Substitutions in an antibody Fv against an RNase H type-1 domain-containing protein

The target, an RNase H type-1 domain-containing protein from Actinomycetota: MSRQYVIEADGGSRGNPGPAAYGTVVRDANDGRIVAEAAGYLGETTNNVAEYNGLVTGLQIVARLDPEAHVEARLDSKLVVEQMSGRWKIKHPDMRQLALQARDAFPAHQVTYTWVPREQNKLADALVNESLDAIAVGSDGEIERLY

The starting Fv, with its heavy (HC) and light (LC) chains each numbered sequentially: VH: DVQLQESGPSLVKPSQTLSLTCSVTGDSISDFEWSWIRKFPGNRLEYMGFVEDDDYKDYNPSLKSRISITRDTSKNQYYLDLNSVTTEDTATYYCANDYMGYWGQGTLVTVSA VL: DIVLTQSPATLSVTPGNSVSLSCRASQSVSDYLHWYQQKSHESPRLLIKYADELESGIPSRFSGSGSGTDFTLSINSVETEDFGMYFCQQDEDNPLTFGGGTKLEIK

This is the structural model for those sequences.
Amino acid sequence: MSRQYVIEADGGSRGNPGPAAYGTVVRDANDGRIVAEAAGYLGETTNNVAEYNGLVTGLQIVARLDPEAHVEARLDSKLVVEQMSGRWKIKHPDMRQLALQARDAFPAHQVTYTWVPREQNKLADALVNESLDAIAVGSDGEIERLY
Amino acid sequence: DVQLQESGPSLVKPSQTLSLTCSVTGDSISDFEWSWIRKFPGNRLEYMGFVEDDDYKDYNPSLKSRISITRDTSKNQYYLDLNSVTTEDTATYYCANDYMGYWGQGTLVTVSA
Amino acid sequence: DIVLTQSPATLSVTPGNSVSLSCRASQSVSDYLHWYQQKSHESPRLLIKYADELESGIPSRFSGSGSGTDFTLSINSVETEDFGMYFCQQDEDNPLTFGGGTKLEIK
Repeated sequence: MSRQYVIEADGGSRGNPGPAAYGTVVRDANDGRIVAEAAGYLGETTNNVAEYNGLVTGLQIVARLDPEAHVEARLDSKLVVEQMSGRWKIKHPDMRQLALQARDAFPAHQVTYTWVPREQNKLADALVNESLDAIAVGSDGEIERLY
Repeated sequence: DVQLQESGPSLVKPSQTLSLTCSVTGDSISDFEWSWIRKFPGNRLEYMGFVEDDDYKDYNPSLKSRISITRDTSKNQYYLDLNSVTTEDTATYYCANDYMGYWGQGTLVTVSA
Repeated sequence: DIVLTQSPATLSVTPGNSVSLSCRASQSVSDYLHWYQQKSHESPRLLIKYADELESGIPSRFSGSGSGTDFTLSINSVETEDFGMYFCQQDEDNPLTFGGGTKLEIK
């Protein structure tokens, strides 16, 4: 039986542009249990680049867990949701490249994109800040937790 | 809901710079693309350019040498500067978010000596 | 630049009849084609996005169809409030461009 997963993805830049990180949470859709968490430092870049990286990483994680799964990707970025849904034209070249990476990471017909308010994306946001805080104290800012 | 309001002079002399402000209020402003469009006498609409929330910009090539679109996200304002205007720049100027279908009320700018 | 040609330039109709407005692109715009209404002394109002998606709050008598280069806006049973200008707009390629408009007027 193909499984269903929920991705909660986020990204942020302190300064925009500035030090940026992504965060992503992968849940089993049936019981809501977290099966993976990831975050990573992106160097100096923008909020939108960071948001897309959270999505790409989340899709890559699900591809390793079950490449035949269905995924609901939740983001608090209207831009990413609308662009990945094909509703908004992607005009920025960096976003275009990241959208291609997301489409290469997991079959497009198995993914749906849902916009959520910021208060419903707090775990992914916390991972972004955990990565940036780690960088600030000299750690590498890379986080991966499998459950 | 998002509301847009254009402001600026209604009369500009030839060779001067036309400067307009778009003030935006409402939900979720930071993720949007913000555009300037103008409507000439005779109902022709011309897309002038846009700025994205991460400051990526693109301009209509016909205006590229004399247009600037900028933003101040702390004020939720977007600006149009059009240099070296002529009487052919007389138009109603709109700010807009094309994806959500939000347009300001428009402001008529007349270029006249 | 992608040129959008709207026809007819003027369409006269008796309320209650149905009409179709044409927009043709000089090259493919896929489904990145949108329709706006503008009444006298008003800002443009988005009616249809992405060729066939009805915008929230727009009456169901409006519909859109087409893809690539040939697009149609249909109004079933035109009402008196529907008279005004109609523009198509593409955002497949920069610069974004508008059609010349169709004036819908009372016969």

Every structure and every change in binding described here is a computer prediction, not a laboratory measurement.

Round 1. Q: HC Asp54 rests against target Thr46 and hydrogen-bonds to target Asn48, while LC Glu92 forms a salt bridge with target Lys89. What do HC Asp54Lys and LC Glu92Tyr do? A: The variant ranks far worse, so the starting design remains the incumbent, the best so far. The model cannot place the variant reliably. Removing two acids and adding a lysine may suit this lysine-rich surface poorly.

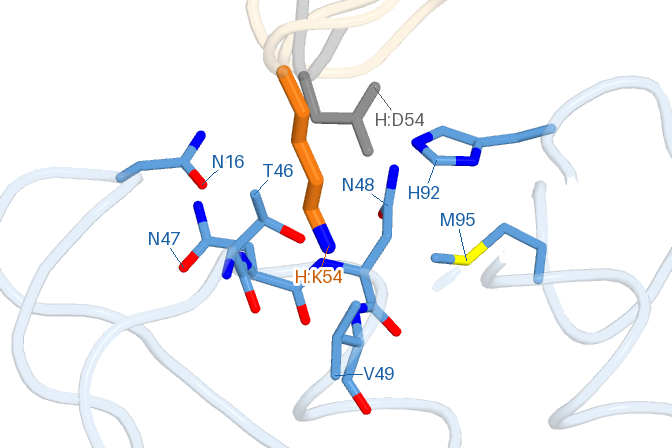
HC Asp54Lys overlaid near target Thr46 and Asn48, with the old side chain gray, the new one orange and target residues blue. Each close-up shows one of several predicted models, with close polar atoms joined by dashes; the description keeps to bonds found in a majority of the models.

Round 2. Q: HC Tyr99 lies against target Trp88 and hydrogen-bonds to target Lys91, and LC Glu92 pairs with target Lys89. How do HC Tyr99Asn and LC Glu92Ser fare? A: They are predicted to be beneficial and are carried forward. HC Asn99 keeps the Trp88 contact and bonds to the backbone of target Lys89 through both side chain and backbone, while LC Ser92 grazes target Arg96. The Fv shifts, losing some tyrosine contacts, but HC Asp27 now pairs with target Lys78, and HC Ser35 and Tyr47 bond to target Lys91. The smaller residues may let it settle more closely.

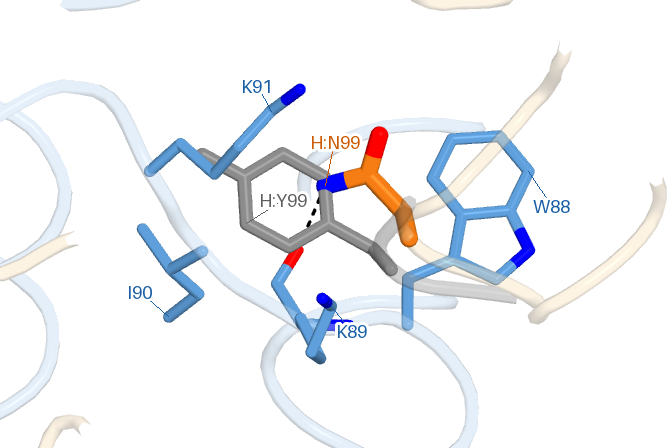
HC Tyr99Asn overlaid beside target Trp88, Lys89 and Lys91.

Round 3. Q: HC Ser35 hydrogen-bonds to target Lys91, and HC Asn99 holds target Trp88 and the Lys89 backbone. What follows from HC Ser35Lys with HC Asn99Trp? A: By the model, this design is far less likely to bind, and the incumbent stays. No trustworthy structure emerges. A lysine near target Lys91 could repel it, and tryptophan could crowd the target loop.

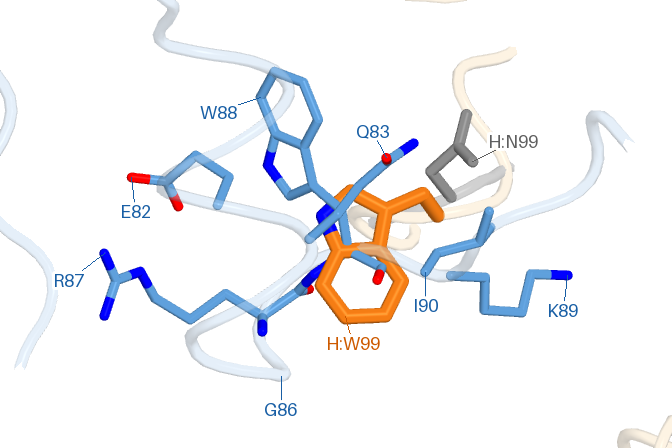
HC Asn99Trp overlaid near target Arg87, Trp88 and Lys89.

Round 4. Q: HC Glu52 leans on target His92, and HC Asp53 hydrogen-bonds to target Asn48. Where do HC Glu52Asp and HC Asp53Asn leave the design? A: It ranks better and becomes the incumbent. HC Asp52 only brushes target Asn48 and His92, HC Asn53 keeps the Asn48 bond, and HC Ser35 loses its bond to target Lys91. These contacts do not explain the gain. Perhaps the amide eases repulsion within a run of acidic residues in CDR-H2.

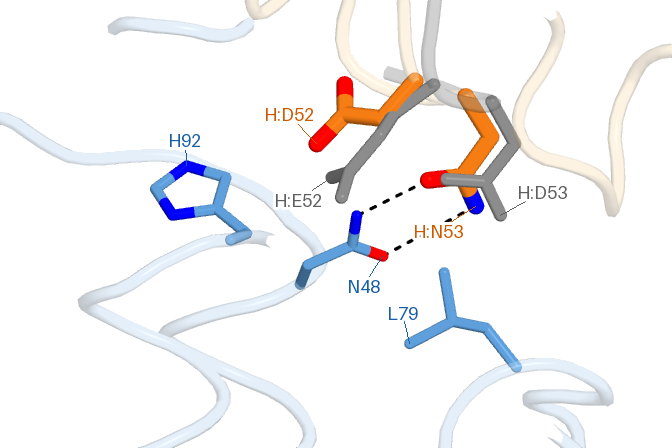
HC Glu52Asp and Asp53Asn with target Asn48, Leu79 and His92.

Round 5. Q: HC Phe32 sits against target Trp88, whereas LC Asp31 and Asp52 have no lasting target contact. What comes of HC Phe32Tyr, LC Asp31Asn and LC Asp52Ser? A: The set is predicted to be neutral and is not kept. HC Tyr32 touches target Lys78 as well as Trp88, and both LC positions remain out of contact. The retained aromatic ring probably does much the same job as before.

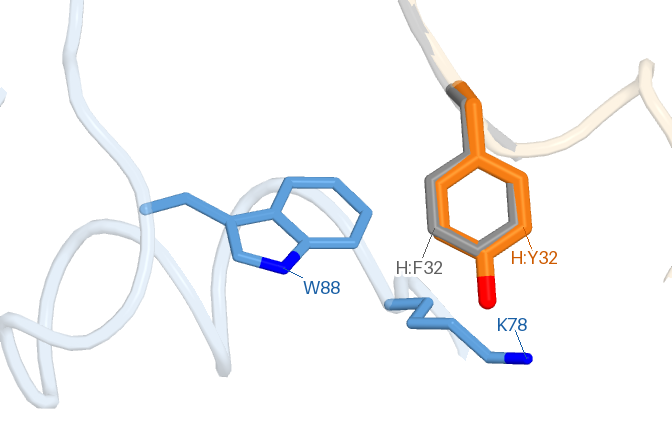
HC Phe32Tyr with target Lys78 and Trp88.

Round 6. Q: HC Tyr56 contacts target His92, and LC Tyr32 contacts target Arg96. How does the model judge HC Tyr56Gln with LC Tyr32Phe? A: It predicts the pair to be deleterious, so the incumbent stands. LC Phe32 still meets Arg96, but HC Gln56 turns to target Asn16 and bonds to its backbone. HC Asp54 loses target Thr46, HC Asp31 replaces HC Asp27 opposite target Lys78, and HC Asp98 pairs with target Lys89. Losing the ring against His92 may outweigh the new polar contacts.

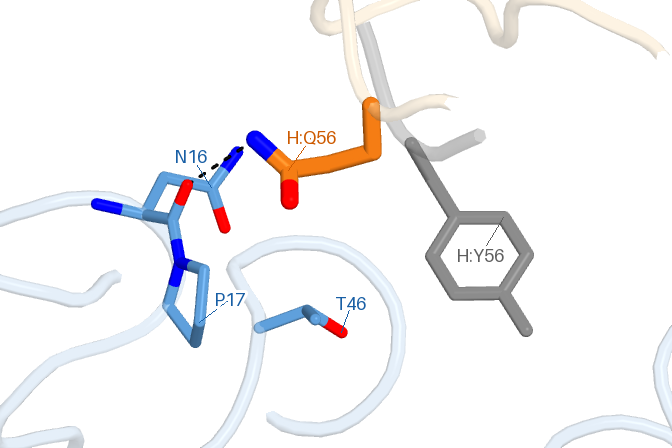
HC Tyr56Gln overlaid near target Asn16, Pro17 and Thr46.

Round 7. Q: HC Asn99 engages target Trp88 and the Lys89 backbone, while LC Tyr50 lies along target Lys89 and bonds to the Ile90 backbone. What about HC Asn99Trp with LC Tyr50Val? A: The variant ranks far worse and is dropped. Its placement is too uncertain to read contacts from. Tryptophan at HC 99 is again a suspect, although valine also lacks the reach and hydroxyl of LC Tyr50.

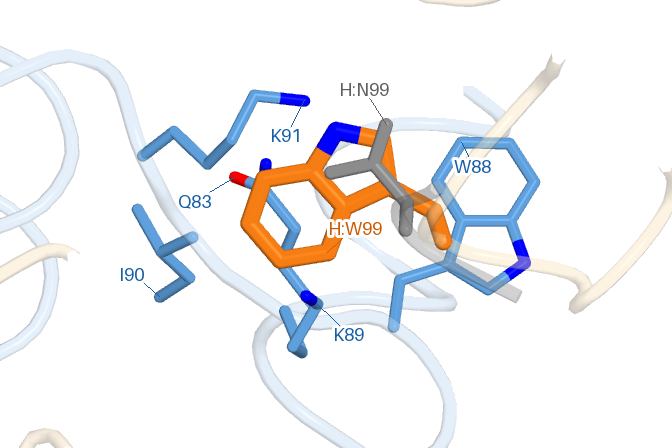
HC Asn99Trp overlaid near target Trp88, Lys89 and Ile90.

Round 8. Q: HC Phe32 and Met100 both touch target Trp88, and HC Asp58 has no stable target partner. What is the effect of HC Phe32Tyr, Asp58Glu and Met100Ile? A: Predicted to be advantageous together, all three enter the incumbent. HC Tyr32 hydrogen-bonds to target Lys78, it and HC Ile100 stay against Trp88, and HC Glu58 skims target His92. HC Asn53 gains target Leu79, while HC Asp54 loses target Thr46 and HC Asp98 loses a bond to target Lys89. Since Phe32Tyr was part of a neutral set in round 5, the gain may depend on its companions.

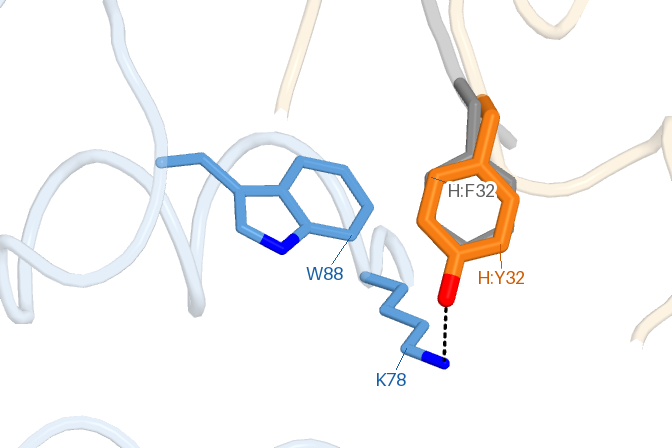
HC Phe32Tyr beside target Lys78 and Trp88.

Round 9. Q: HC Glu33 touches target Leu79 and forms a salt bridge with target Lys91, and HC Asn99 meets target Trp88 and the Lys89 backbone. How do HC Glu33Asp and HC Asn99Tyr turn out? A: Binding is less likely, by the model, and neither is kept. HC Asp33 touches Lys91 without the salt bridge. HC Tyr99 contacts Trp88 and Lys89 without the backbone bond. Although HC Tyr47 gains a bond to Lys91, aspartate may be too short here and tyrosine too bulky.

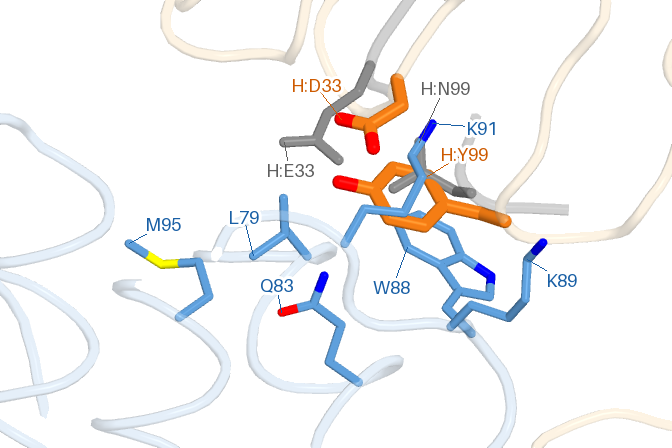
HC Asn99Tyr and Glu33Asp with target Leu79, Trp88, Lys89 and Lys91.

Round 10. Q: HC Tyr32 bonds to target Lys78 and touches Trp88, HC Asn53 bonds to target Asn48 and touches Leu79, and framework LC Lys49 lies against target Lys89. What do HC Tyr32Trp, HC Asn53Tyr and LC Lys49Tyr bring? A: They are predicted to be strongly damaging, leaving the incumbent in place. HC Trp32 keeps only Trp88. HC Tyr53 spreads over target Asn48, Leu79 and Met95 and bonds to Gln83, while LC Tyr49 reaches target Arg87 and the Gly86 backbone. However, HC Asp27 and Glu33 lose their salt bridges to target Lys78 and Lys91, which the added packing apparently cannot replace.

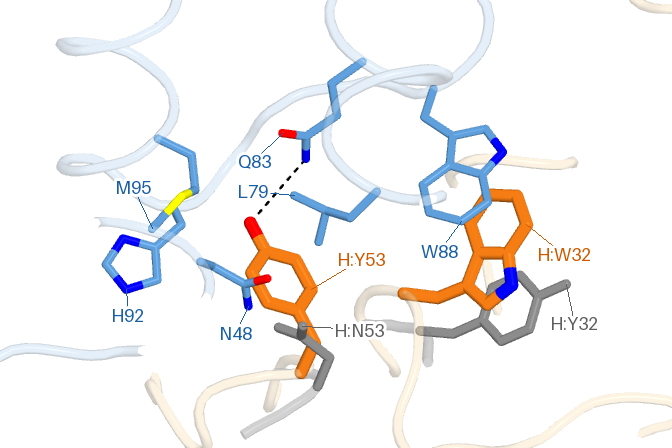
HC Asn53Tyr and Tyr32Trp overlaid near target Asn48, Leu79, Gln83 and Trp88.

Round 11. Q: LC Ser92 grazes target Arg96, and LC Leu96 rests on target Lys91. What happens with LC Ser92Glu and LC Leu96Pro? A: The design ranks better and takes over as incumbent. The restored LC Glu92 lightly touches target Lys89, and LC Pro96 makes no persistent contact. The Fv shifts, bringing HC Tyr32, HC Glu33 and LC Tyr32 against target Lys78, Lys91 and Lys89, respectively, while HC Ile100 leaves target Trp88. Any benefit may be indirect, perhaps through proline reshaping CDR-L3.

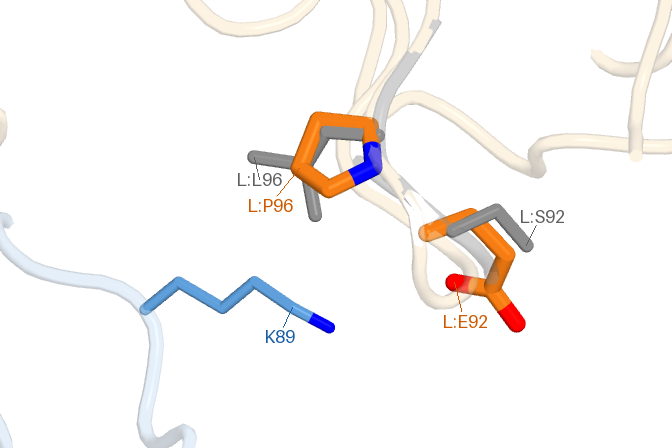
LC Ser92Glu and Leu96Pro overlaid near target Lys89.

Round 12. Q: LC Asp31 and Asp52 still have no regular contact with the target. What do LC Asp31Asn and LC Asp52Ser do by themselves? A: The ranking is about level, and the incumbent is unchanged. Neither new residue engages the target, which suggests, as in round 5, that these two charges matter little.

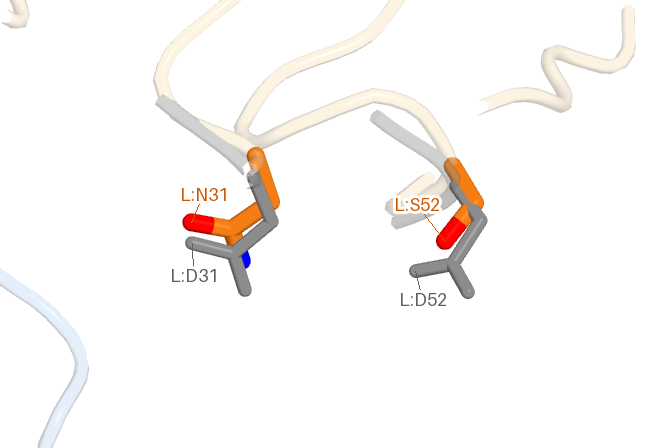
LC Asp31Asn and Asp52Ser, with no target residue near enough to show.

Round 13. Q: Neither HC Asp55 nor LC Pro95 consistently touches the target. How do HC Asp55Gly and LC Pro95Val compare with the incumbent? A: They are predicted to be tolerated, without gain, and are not adopted. Both positions stay out of contact. LC Asn94 gains bonds to target Lys89 and the Lys91 backbone, while LC Tyr32 and Tyr50 lose contacts with Lys89, so the changes may cancel.

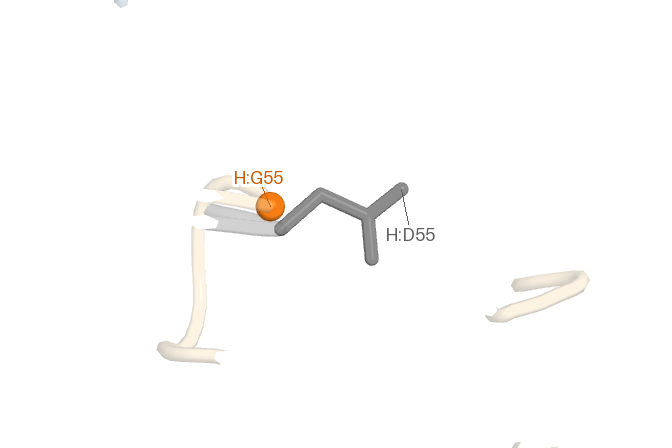
HC Asp55Gly, with no target residue near enough to show.

Round 14. Q: HC Asp27 forms a salt bridge with target Lys78, and HC Asn99 sits against target Trp88. What results from HC Asp27Asn and HC Asn99Leu? A: The pair is predicted to be highly deleterious and is discarded. HC Leu99 still meets Trp88, but HC Asn27 loses hold of the target, and HC Asp98 loses its salt bridge to target Lys91. A new bridge from LC Glu92 to target Lys89 seems not to compensate for the two lost.

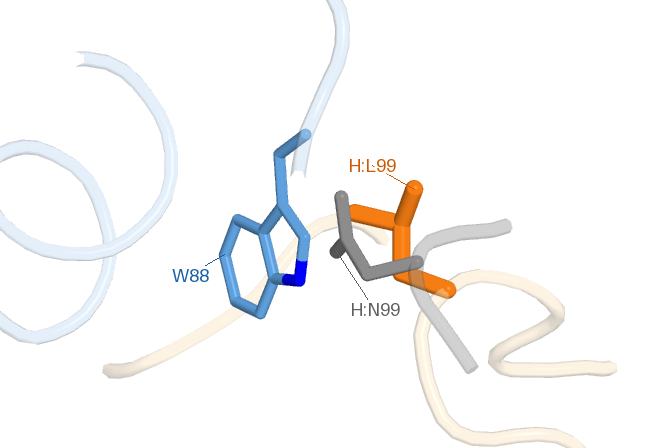
HC Asn99Leu with target Trp88.

Round 15. Q: At target Lys89, LC Tyr32 lies alongside, LC Tyr50 bonds to the backbone, and LC Glu92 makes glancing contact. What of LC Tyr32Ser, Tyr50Ile and Glu92Lys? A: By the model, the variant is about as likely to bind, and the incumbent remains. LC Ser32 loses contact, LC Ile50 skims target Gly86, LC Lys92 brushes Lys89, and LC Asp91 comes to rest against that lysine. These three LC side chains therefore appear to contribute little.

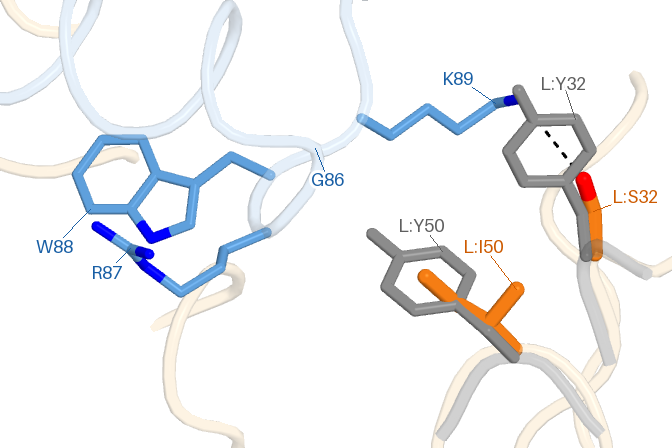
LC Tyr50Ile and Tyr32Ser with target Gly86, Arg87, Trp88 and Lys89.

Round 16. Q: HC Asp27 pairs with target Lys78, and HC Tyr56 leans on target His92. How do HC Asp27Glu and HC Tyr56Asn fare? A: The variant ranks far worse and is set aside. HC Glu27 keeps the salt bridge, but HC Asn56 only grazes target Asn16 and Thr46. The Fv shifts, gaining some contacts while HC Tyr32 and Glu33 lose packing against target Lys78 and Lys91. As in round 6, losing the ring at His92 is a plausible cause, though the longer acid may contribute.

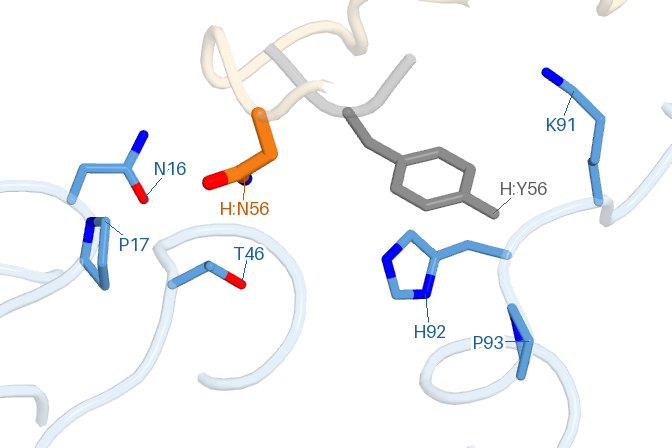
HC Tyr56Asn with target Asn16, Thr46 and His92.

The best design is the incumbent from round 11, which ranks far better than the start and has a confidently predicted interface. It carries HC Phe32Tyr, Glu52Asp, Asp53Asn, Asp58Glu, Tyr99Asn and Met100Ile, plus LC Leu96Pro.

Its sequence: VH: DVQLQESGPSLVKPSQTLSLTCSVTGDSISDYEWSWIRKFPGNRLEYMGFVDNDDYKEYNPSLKSRISITRDTSKNQYYLDLNSVTTEDTATYYCANDNIGYWGQGTLVTVSA VL: DIVLTQSPATLSVTPGNSVSLSCRASQSVSDYLHWYQQKSHESPRLLIKYADELESGIPSRFSGSGSGTDFTLSINSVETEDFGMYFCQQDEDNPPTFGGGTKLEIK

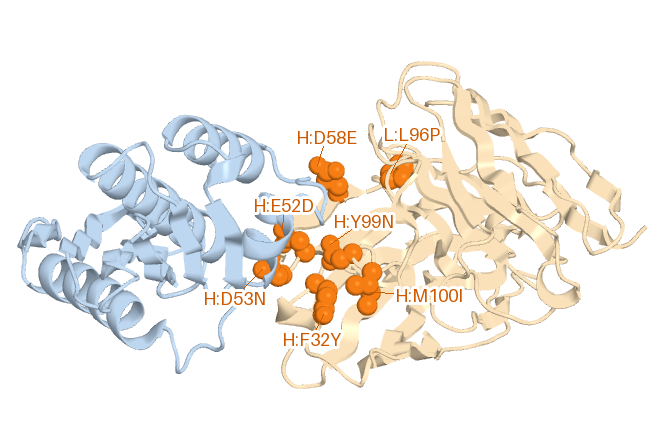
The final complex, with the target pale blue, the binder pale orange and side chains that differ from the start as orange spheres.

What does this target want from a binder? Substitutions always come in groups here, so the preference at each position is an inference. The predictions favor heavy-chain acids facing the target's lysines: HC Asp27 for Lys78, and HC Glu33 and Asp98 for Lys91. They also favor aromatic rings at HC 32, against target Lys78 and Trp88, and at HC 56, against target His92. HC Phe50, never varied, adds a ring against target Lys91.

Small polar side chains are favored at HC 99, where asparagine meets target Trp88, and at HC 53 and 54, where asparagine and aspartate hydrogen-bond to target Asn48. The light-chain contacts around target Lys89 look more forgiving, and proline at LC 96 accompanies the preferred pose. The predictions argue against bulky residues at HC 99, lysine at HC 35 or 54, removal of the HC 56 ring, and extra packing gained at the cost of the heavy-chain salt bridges.